The binder covers a patch of thioredoxin from Thermosphaera aggregans where the start of the chain lies beside a helix, a short loop and a β-strand. The patch offers aromatic rings, charged side chains and exposed backbone. The binder is a nanobody of 125 residues.

Target sequence: MYELNSREEFERALTANELVIIEYYYPGSKESSILSETIKELEKHIDPNIFVCKVNALREDITGEKLSPTPLIRVYYKGAMIFEQKGVFENLDLNVQVLRRGIRSTLASKGVKIRV

Starting nanobody: QVQLQESGGGLVQAGGSLRLSCAASGRTSSIKAMGWFRQAPGKEREFVAAIFWLFDPTKYVDSVKGRFTISRDNSKNTVYLEMNSLKPEDTAVYYCGASQRNRGLSDEPEDYAYWGQGTQVTVSS

Structure prediction before any mutation:
Amino acid sequence: MYELNSREEFERALTANELVIIEYYYPGSKESSILSETIKELEKHIDPNIFVCKVNALREDITGEKLSPTPLIRVYYKGAMIFEQKGVFENLDLNVQVLRRGIRSTLASKGVKIRV
Amino acid sequence: QVQLQESGGGLVQAGGSLRLSCAASGRTSSIKAMGWFRQAPGKEREFVAAIFWLFDPTKYVDSVKGRFTISRDNSKNTVYLEMNSLKPEDTAVYYCGASQRNRGLSDEPEDYAYWGQGTQVTVSS
Repeated sequence: MYELNSREEFERALTANELVIIEYYYPGSKESSILSETIKELEKHIDPNIFVCKVNALREDITGEKLSPTPLIRVYYKGAMIFEQKGVFENLDLNVQVLRRGIRSTLASKGVKIRV
Repeated sequence: QVQLQESGGGLVQAGGSLRLSCAASGRTSSIKAMGWFRQAPGKEREFVAAIFWLFDPTKYVDSVKGRFTISRDNSKNTVYLEMNSLKPEDTAVYYCGASQRNRGLSDEPEDYAYWGQGTQVTVSS
């Protein structure tokens, strides 16, 4: 999974890609490790054009905001956040199912036909 | 369907420089990343460098950092590998690969769906 290492990369990822999934992780977190494994499984099922990446949530200089130390996933469409989920379950398959359903619901409500 | 054609290989003395080119044609809108790999006789194909098609980050194998530079010219659908301070151990067939997966800069050949024919680079001492 590609890691965003600067503010420029973060902004360019949003402008260069129609749909972006960003994992906001914090180093040494068990919950972030579970989220990373969840996203690895999710990647097998989603449109290959979706950009999937991660950012260190402690890097305020990259994210542009101060975040709680909680694992976070955000989905961006044409540069705008359309979906956010805080936290993760311990069950990997449940995490994948919940993410797929939530993202699909949001995409459907906006008339976006991208496979998730 | 994407077609790739490498050029710019040849014979060069150690310490010399070469510039490889990889021209892409066909459905180039499906390309998300380009990579250079190399294969010496009797060895597996090894990763050299990769670049995103629409975005600037790059990745290099440690043995070429500071000597090789990957770049692109999207107006020509072309990726380049500028090779400086060449060593005999850089001798190989160099292959260009294209990936349709938008998941990062992969160093695994399996993540590249399209390949060129290769161009020979020979570095003599």

Residues are numbered sequentially along each chain, without an antibody numbering scheme. All structures and effects on binding here come from a computer model, and none has been measured.

At the start, F52, L54, F55 and P57 in the nanobody's CDR2 loop lie against the target's Y2, E9, R12, A13 and F51. From CDR3, N102 and R103 reach the target's N17 and its stretch from E43 to V52, while K32 in CDR1 meets the target's N49. Every substitution is made in the nanobody, and each round is compared with the running best.

## Round 1: positions 52 and 102

What does F52→D + N102→Y do to the starting design? The pair is predicted to diminish binding and is not kept.

F52 packs against the target's Y2 and F51. N102 hydrogen bonds to the target's N17 and to the backbone of P48, N49 and V52. With a charge in place of the ring and a bulky ring in place of the small amide, the model cannot place the nanobody reliably. Either substitution could be responsible.

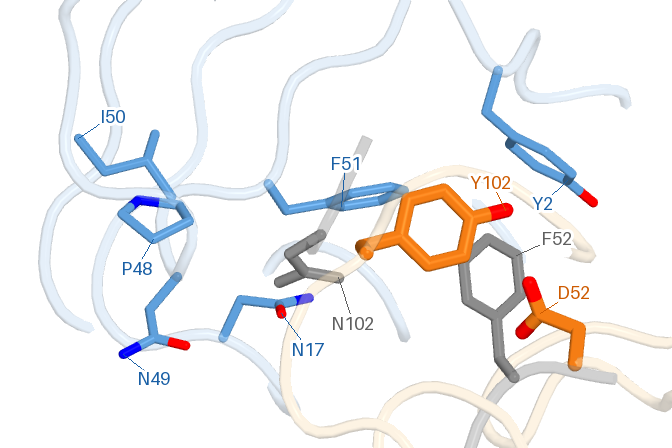
F52→D + N102→Y near the target's Y2, N17, P48, N49, I50 and F51, with old side chains gray, new ones orange and target residues blue. Dashes in these pictures mark polar contacts in a single prediction; only those that persist from model to model count as bonds in the text.

## Round 2: position 100

How does Q100→L fare in CDR3? The modelled interaction gets stronger, and this design becomes the running best.

The glutamine only grazes the target's P48 and N49, and the leucine grazes just P48. Elsewhere, the nanobody's R103 loses its salt bridge to the target's E43. These contacts do not explain the gain, but they suggest the salt bridge is dispensable.

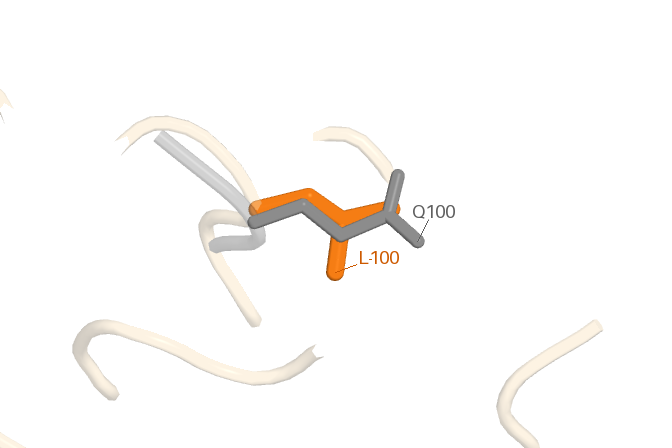
Q100→L, with no target residue close enough to be drawn.

## Round 3: position 52

What follows from F52→E? The nanobody is far less likely to bind, by the model, so F52 stays.

The phenylalanine rests on the target's Y2 and F51, whereas the glutamate variant has no dependable pose. Burying a carboxylate against these rings would strip it of water without supplying a charged partner, a likely reason for the drop.

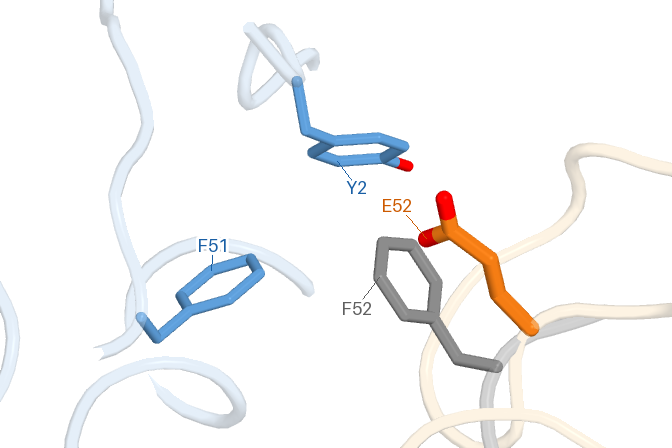
F52→E beside the target's Y2 and F51.

## Round 4: position 99

Does S99→D make a difference? The predicted effect is about neutral, and the running best keeps its serine.

Neither serine nor aspartate makes lasting contact with the target from this CDR3 position. The new charge probably has little to engage or disturb there.

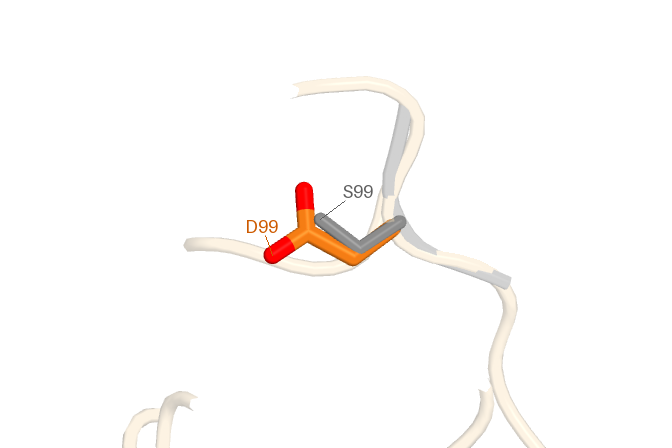
S99→D, with no target residue near enough to show.

## Round 5: position 32

What happens with K32→S in CDR1? The modelled interface deteriorates sharply, and the lysine is retained.

K32 hydrogen bonds to the target's N49 and packs against it. Serine can also hydrogen bond, but it is probably too short to span that gap. The model finds no convincing placement for the variant.

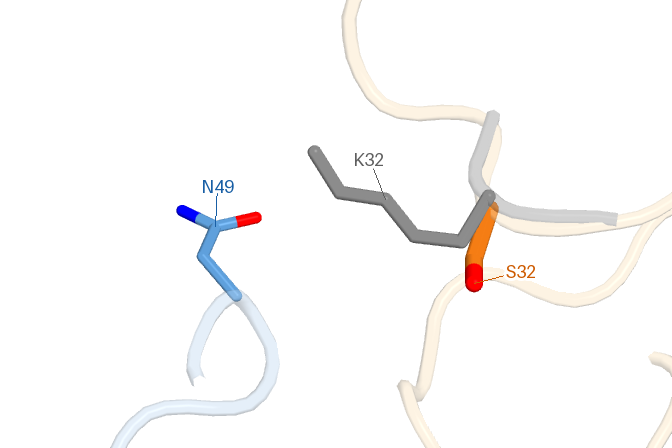
K32→S near the target's N49, with the variant laid onto the earlier design's pose.

## Round 6: position 54

How does the model respond to L54→I? The modelled interaction gets weaker, so leucine remains.

In the running best, L54 only brushes the target's R12 and A16, yet with isoleucine the pose becomes uncertain. Such light contacts say little about why. Isoleucine is just as hydrophobic but branches closer to the backbone, which may alter the shape of CDR2.

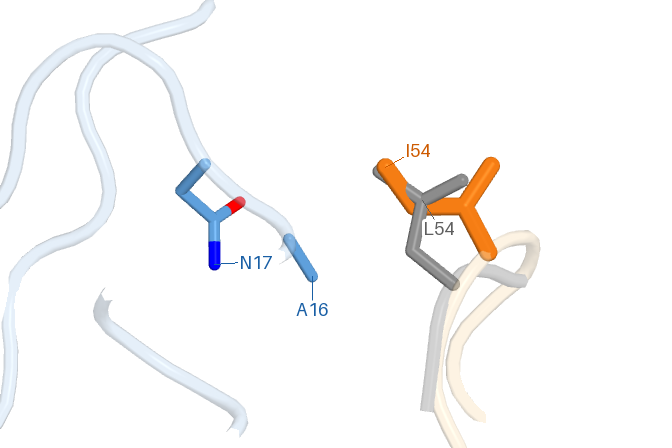
L54→I near the target's A16 and N17.

## Round 7: position 55

What comes of F55→L? It is predicted to diminish binding greatly and is set aside.

The nanobody's F55 packs against the target's R12 and F51, and the leucine variant cannot be docked with confidence. A flat ring offers a broad face to both an arginine and another aromatic ring. Hydrophobic character alone appears insufficient here.

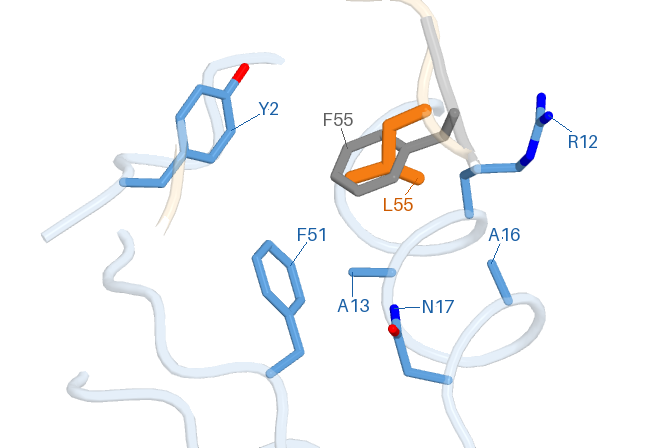
F55→L among the target's Y2, R12, A13, A16, N17 and F51.

## Round 8: position 57

Where does P57→A lead? The modelled interface improves greatly, and A57 joins L100 in the running best.

Proline packs on the target's Y2 and E9, while alanine keeps only Y2. Its neighbours gain, however: the nanobody's L54 now packs on the target's F51, and F55 adds the target's Y2 and L4. Meanwhile, K32 stops packing on the target's N49. Removing the rigid proline ring plausibly lets CDR2 settle more closely onto the hydrophobic patch.

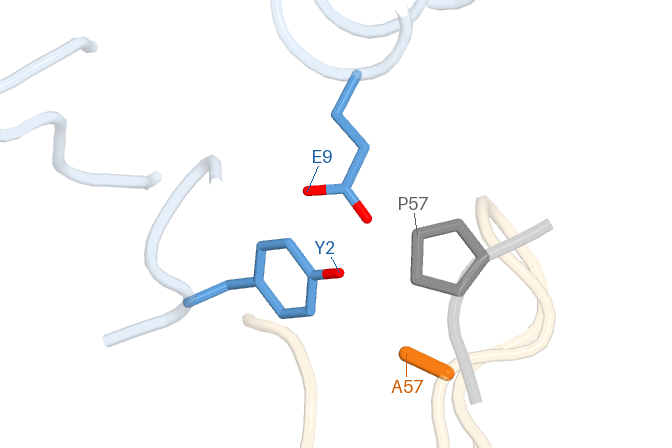
P57→A beside the target's Y2 and E9.

## Round 9: position 55

What does F55→L do with A57 in place? The predicted effect is strongly negative, and phenylalanine stays.

F55 now lies against the target's Y2, L4, E9, R12 and F51. Leucine holds on to Y2, E9 and R12 but loses L4 and F51. This suggests that the larger ring is needed to reach those hydrophobic partners.

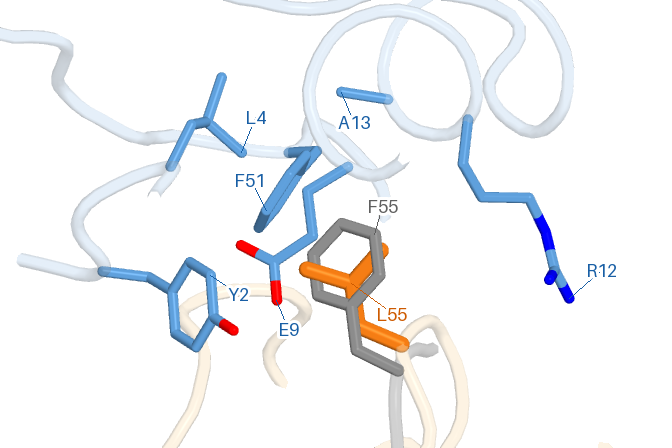
F55→L among the target's Y2, L4, E9, R12, A13 and F51.

## Round 10: positions 57 and 102

How does A57→F + N102→M turn out? By the model, this variant is much less likely to bind, and neither substitution is carried forward.

A57 sits against the target's Y2, where a large ring could crowd the loop. Methionine at 102 lacks the amide with which asparagine hydrogen bonds to the target's N17 and the backbone of N49. No reliable pose emerges, and the two effects cannot be separated.

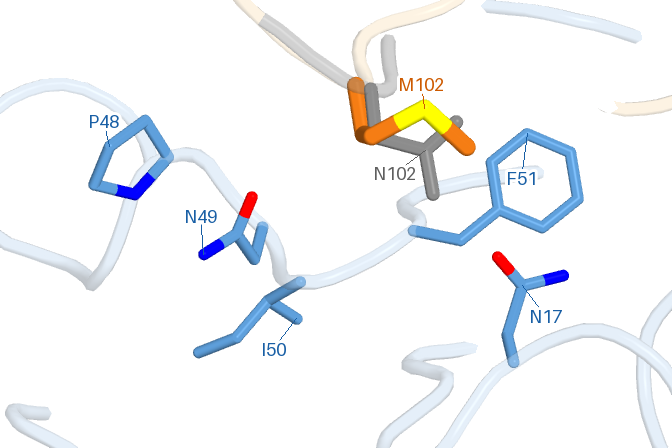
N102→M near the target's N17, P48, N49, I50 and F51.

## Round 11: position 54

What is the effect of L54→D? The modelled interaction gets far weaker, leaving the running best unchanged.

Leucine packs on the target's R12 and F51, but aspartate merely skims A16 and forms no salt bridge with R12. The neighbouring F55 also loses its packing on the target's L4 and F51. Together with the isoleucine result, this suggests that both the shape and the nonpolar character of leucine matter.

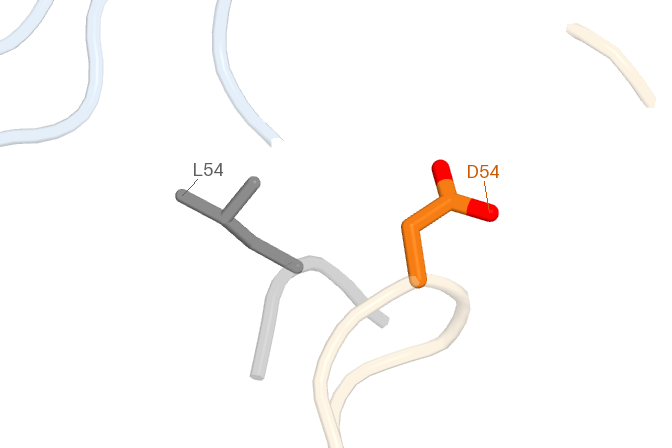
L54→D, with the old binder laid onto the new pose and no target residue close enough to be drawn.

## Round 12: position 103

What does R103→I bring? The modelled interface deteriorates severely, so the arginine is kept.

R103 hydrogen bonds to the backbone of the target's E43, I46, D47, P48 and I50, and packs on E43, I46, P48 and V52. Isoleucine makes only glancing contact with the target's Y2 and E43, and the nanobody's N102 loses its backbone hydrogen bond to the target's V52. Arginine's long reach and fan of hydrogen bond donors seem well matched to this loop's carbonyl oxygens.

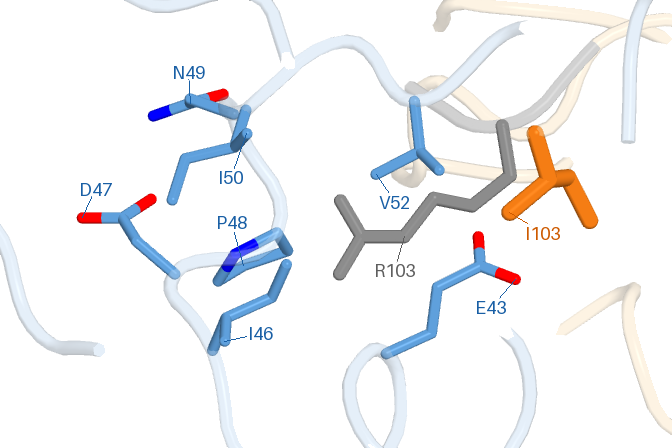
R103→I by the target's E43, I46, D47, P48, N49, I50 and V52.

## Round 13: position 105

Does L105→I shift the prediction? The nanobody is about as likely to bind as before, by the model, and the substitution is not adopted.

L105 in CDR3 lightly touches the target's Y2, and isoleucine makes no consistent contact. That touch appears to contribute little.

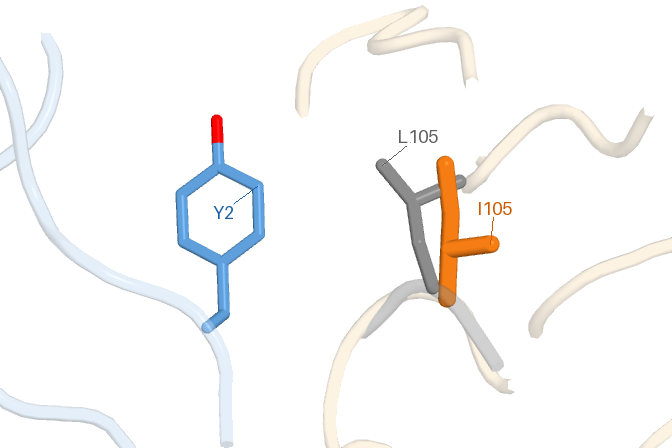
L105→I near the target's Y2.

## Round 14: positions 55 and 103

What results from F55→D + R103→K? The combination is predicted to diminish binding sharply and is dropped.

Aspartate removes the ring that packs on the target's Y2, L4 and F51. Lysine preserves the positive charge at 103, but its amine is unlikely to reach all the backbone groups that arginine does. The model settles on no trustworthy pose. Since F55 changes too, this round cannot tell us how lysine would do alone.

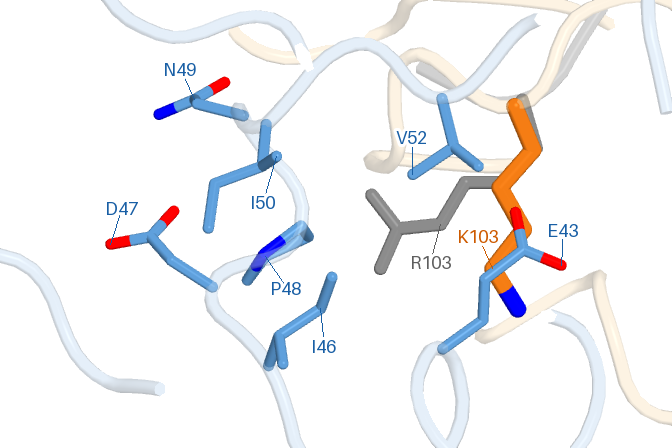
R103→K by the target's E43, I46, D47, P48, N49, I50 and V52.

## Round 15: position 102

How does N102→Y behave on its own? Its predicted effect is heavily negative, and N102 remains.

Asparagine fits against the target's N49 and F51, hydrogen bonding to N17 and the backbone of N49, while its own backbone pairs with the target's P48 and V52. With tyrosine, the nanobody's placement is unresolved. The site probably needs a compact polar side chain, which would also fit the earlier round involving methionine.

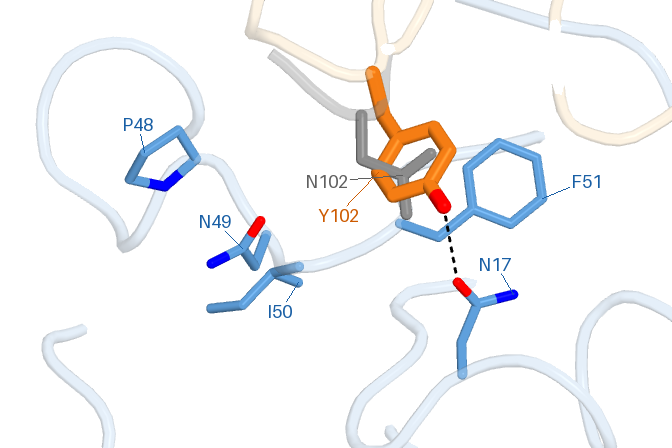
N102→Y near the target's N17, P48, N49, I50 and F51.

## Round 16: positions 53 and 107

What does the model make of W53→F + D107→E? The pair is predicted to boost binding, and both substitutions enter the running best.

Neither position 53 in CDR2 nor 107 in CDR3 holds a steady contact with the target, before or after. The contacts therefore leave the gain unexplained. An effect on loop shape is possible, but neither substitution can be credited alone.

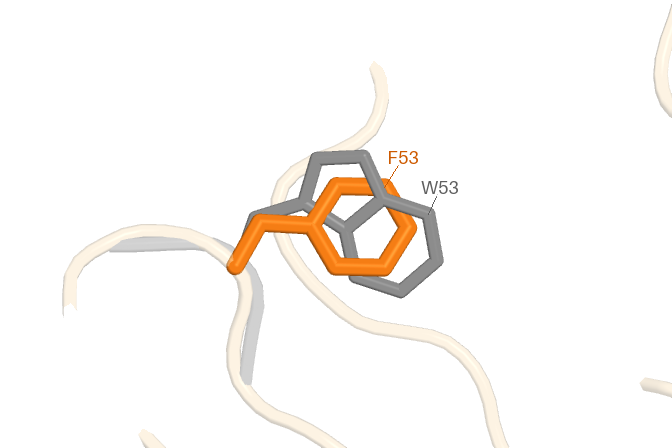
W53→F, with no target residue close enough to appear.

## Round 17: position 52

What happens with F52→R? The modelled interaction becomes much weaker, and F52 is retained.

Where phenylalanine packs on the target's Y2 and F51, arginine just brushes Y2. The nanobody's F55 gains packing on the target's A13, and N102 on I50, but these do not compensate. With both glutamate and arginine faring poorly, the likely requirement is an uncharged ring against the target's aromatics.

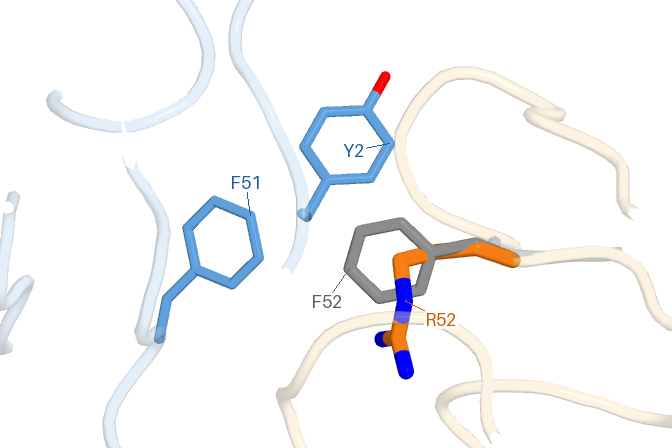
F52→R beside the target's Y2 and F51.

## What the target wants from a binder

The best design overall comes from round 16 and carries W53→F + P57→A + Q100→L + D107→E. It is far more likely to bind than the starting nanobody, by the model, and its interface is predicted with confidence.

Final nanobody: QVQLQESGGGLVQAGGSLRLSCAASGRTSSIKAMGWFRQAPGKEREFVAAIFFLFDATKYVDSVKGRFTISRDNSKNTVYLEMNSLKPEDTAVYYCGASLRNRGLSEEPEDYAYWGQGTQVTVSS

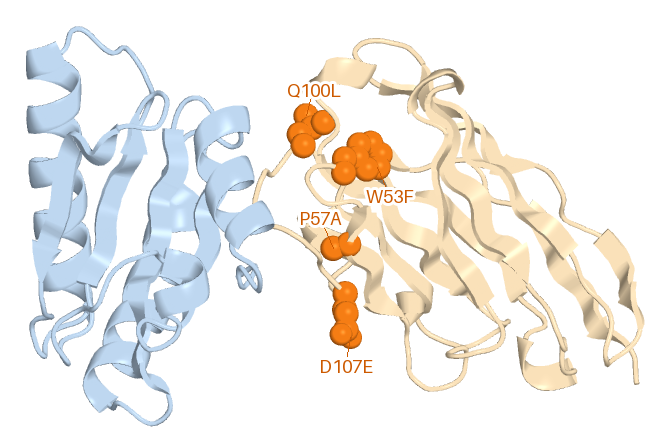
The final complex, with the target pale blue, the nanobody pale orange and side chains that differ from the start as orange spheres.

The predictions favor a hydrophobic CDR2 face over the target's Y2, L4 and F51 and the adjoining R12. That means phenylalanine at nanobody positions 52 and 55, leucine at 54, and alanine in preference to proline at 57. In CDR3, they favor a compact asparagine at 102 and an arginine at 103, hydrogen bonding to the target's N17 and to backbone groups between E43 and V52.

K32 is worth keeping, although it was tested only in an earlier design and is not among the final contacts. L100 and the F53 and E107 pair help in the model for reasons the contacts do not reveal, while the substitutions tried at 99 and 105 make little difference. The predictions argue against charges at 52 or 54, isoleucine at 54, leucine at 55, a bulky ring at 102, and a short hydrophobic side chain in place of R103.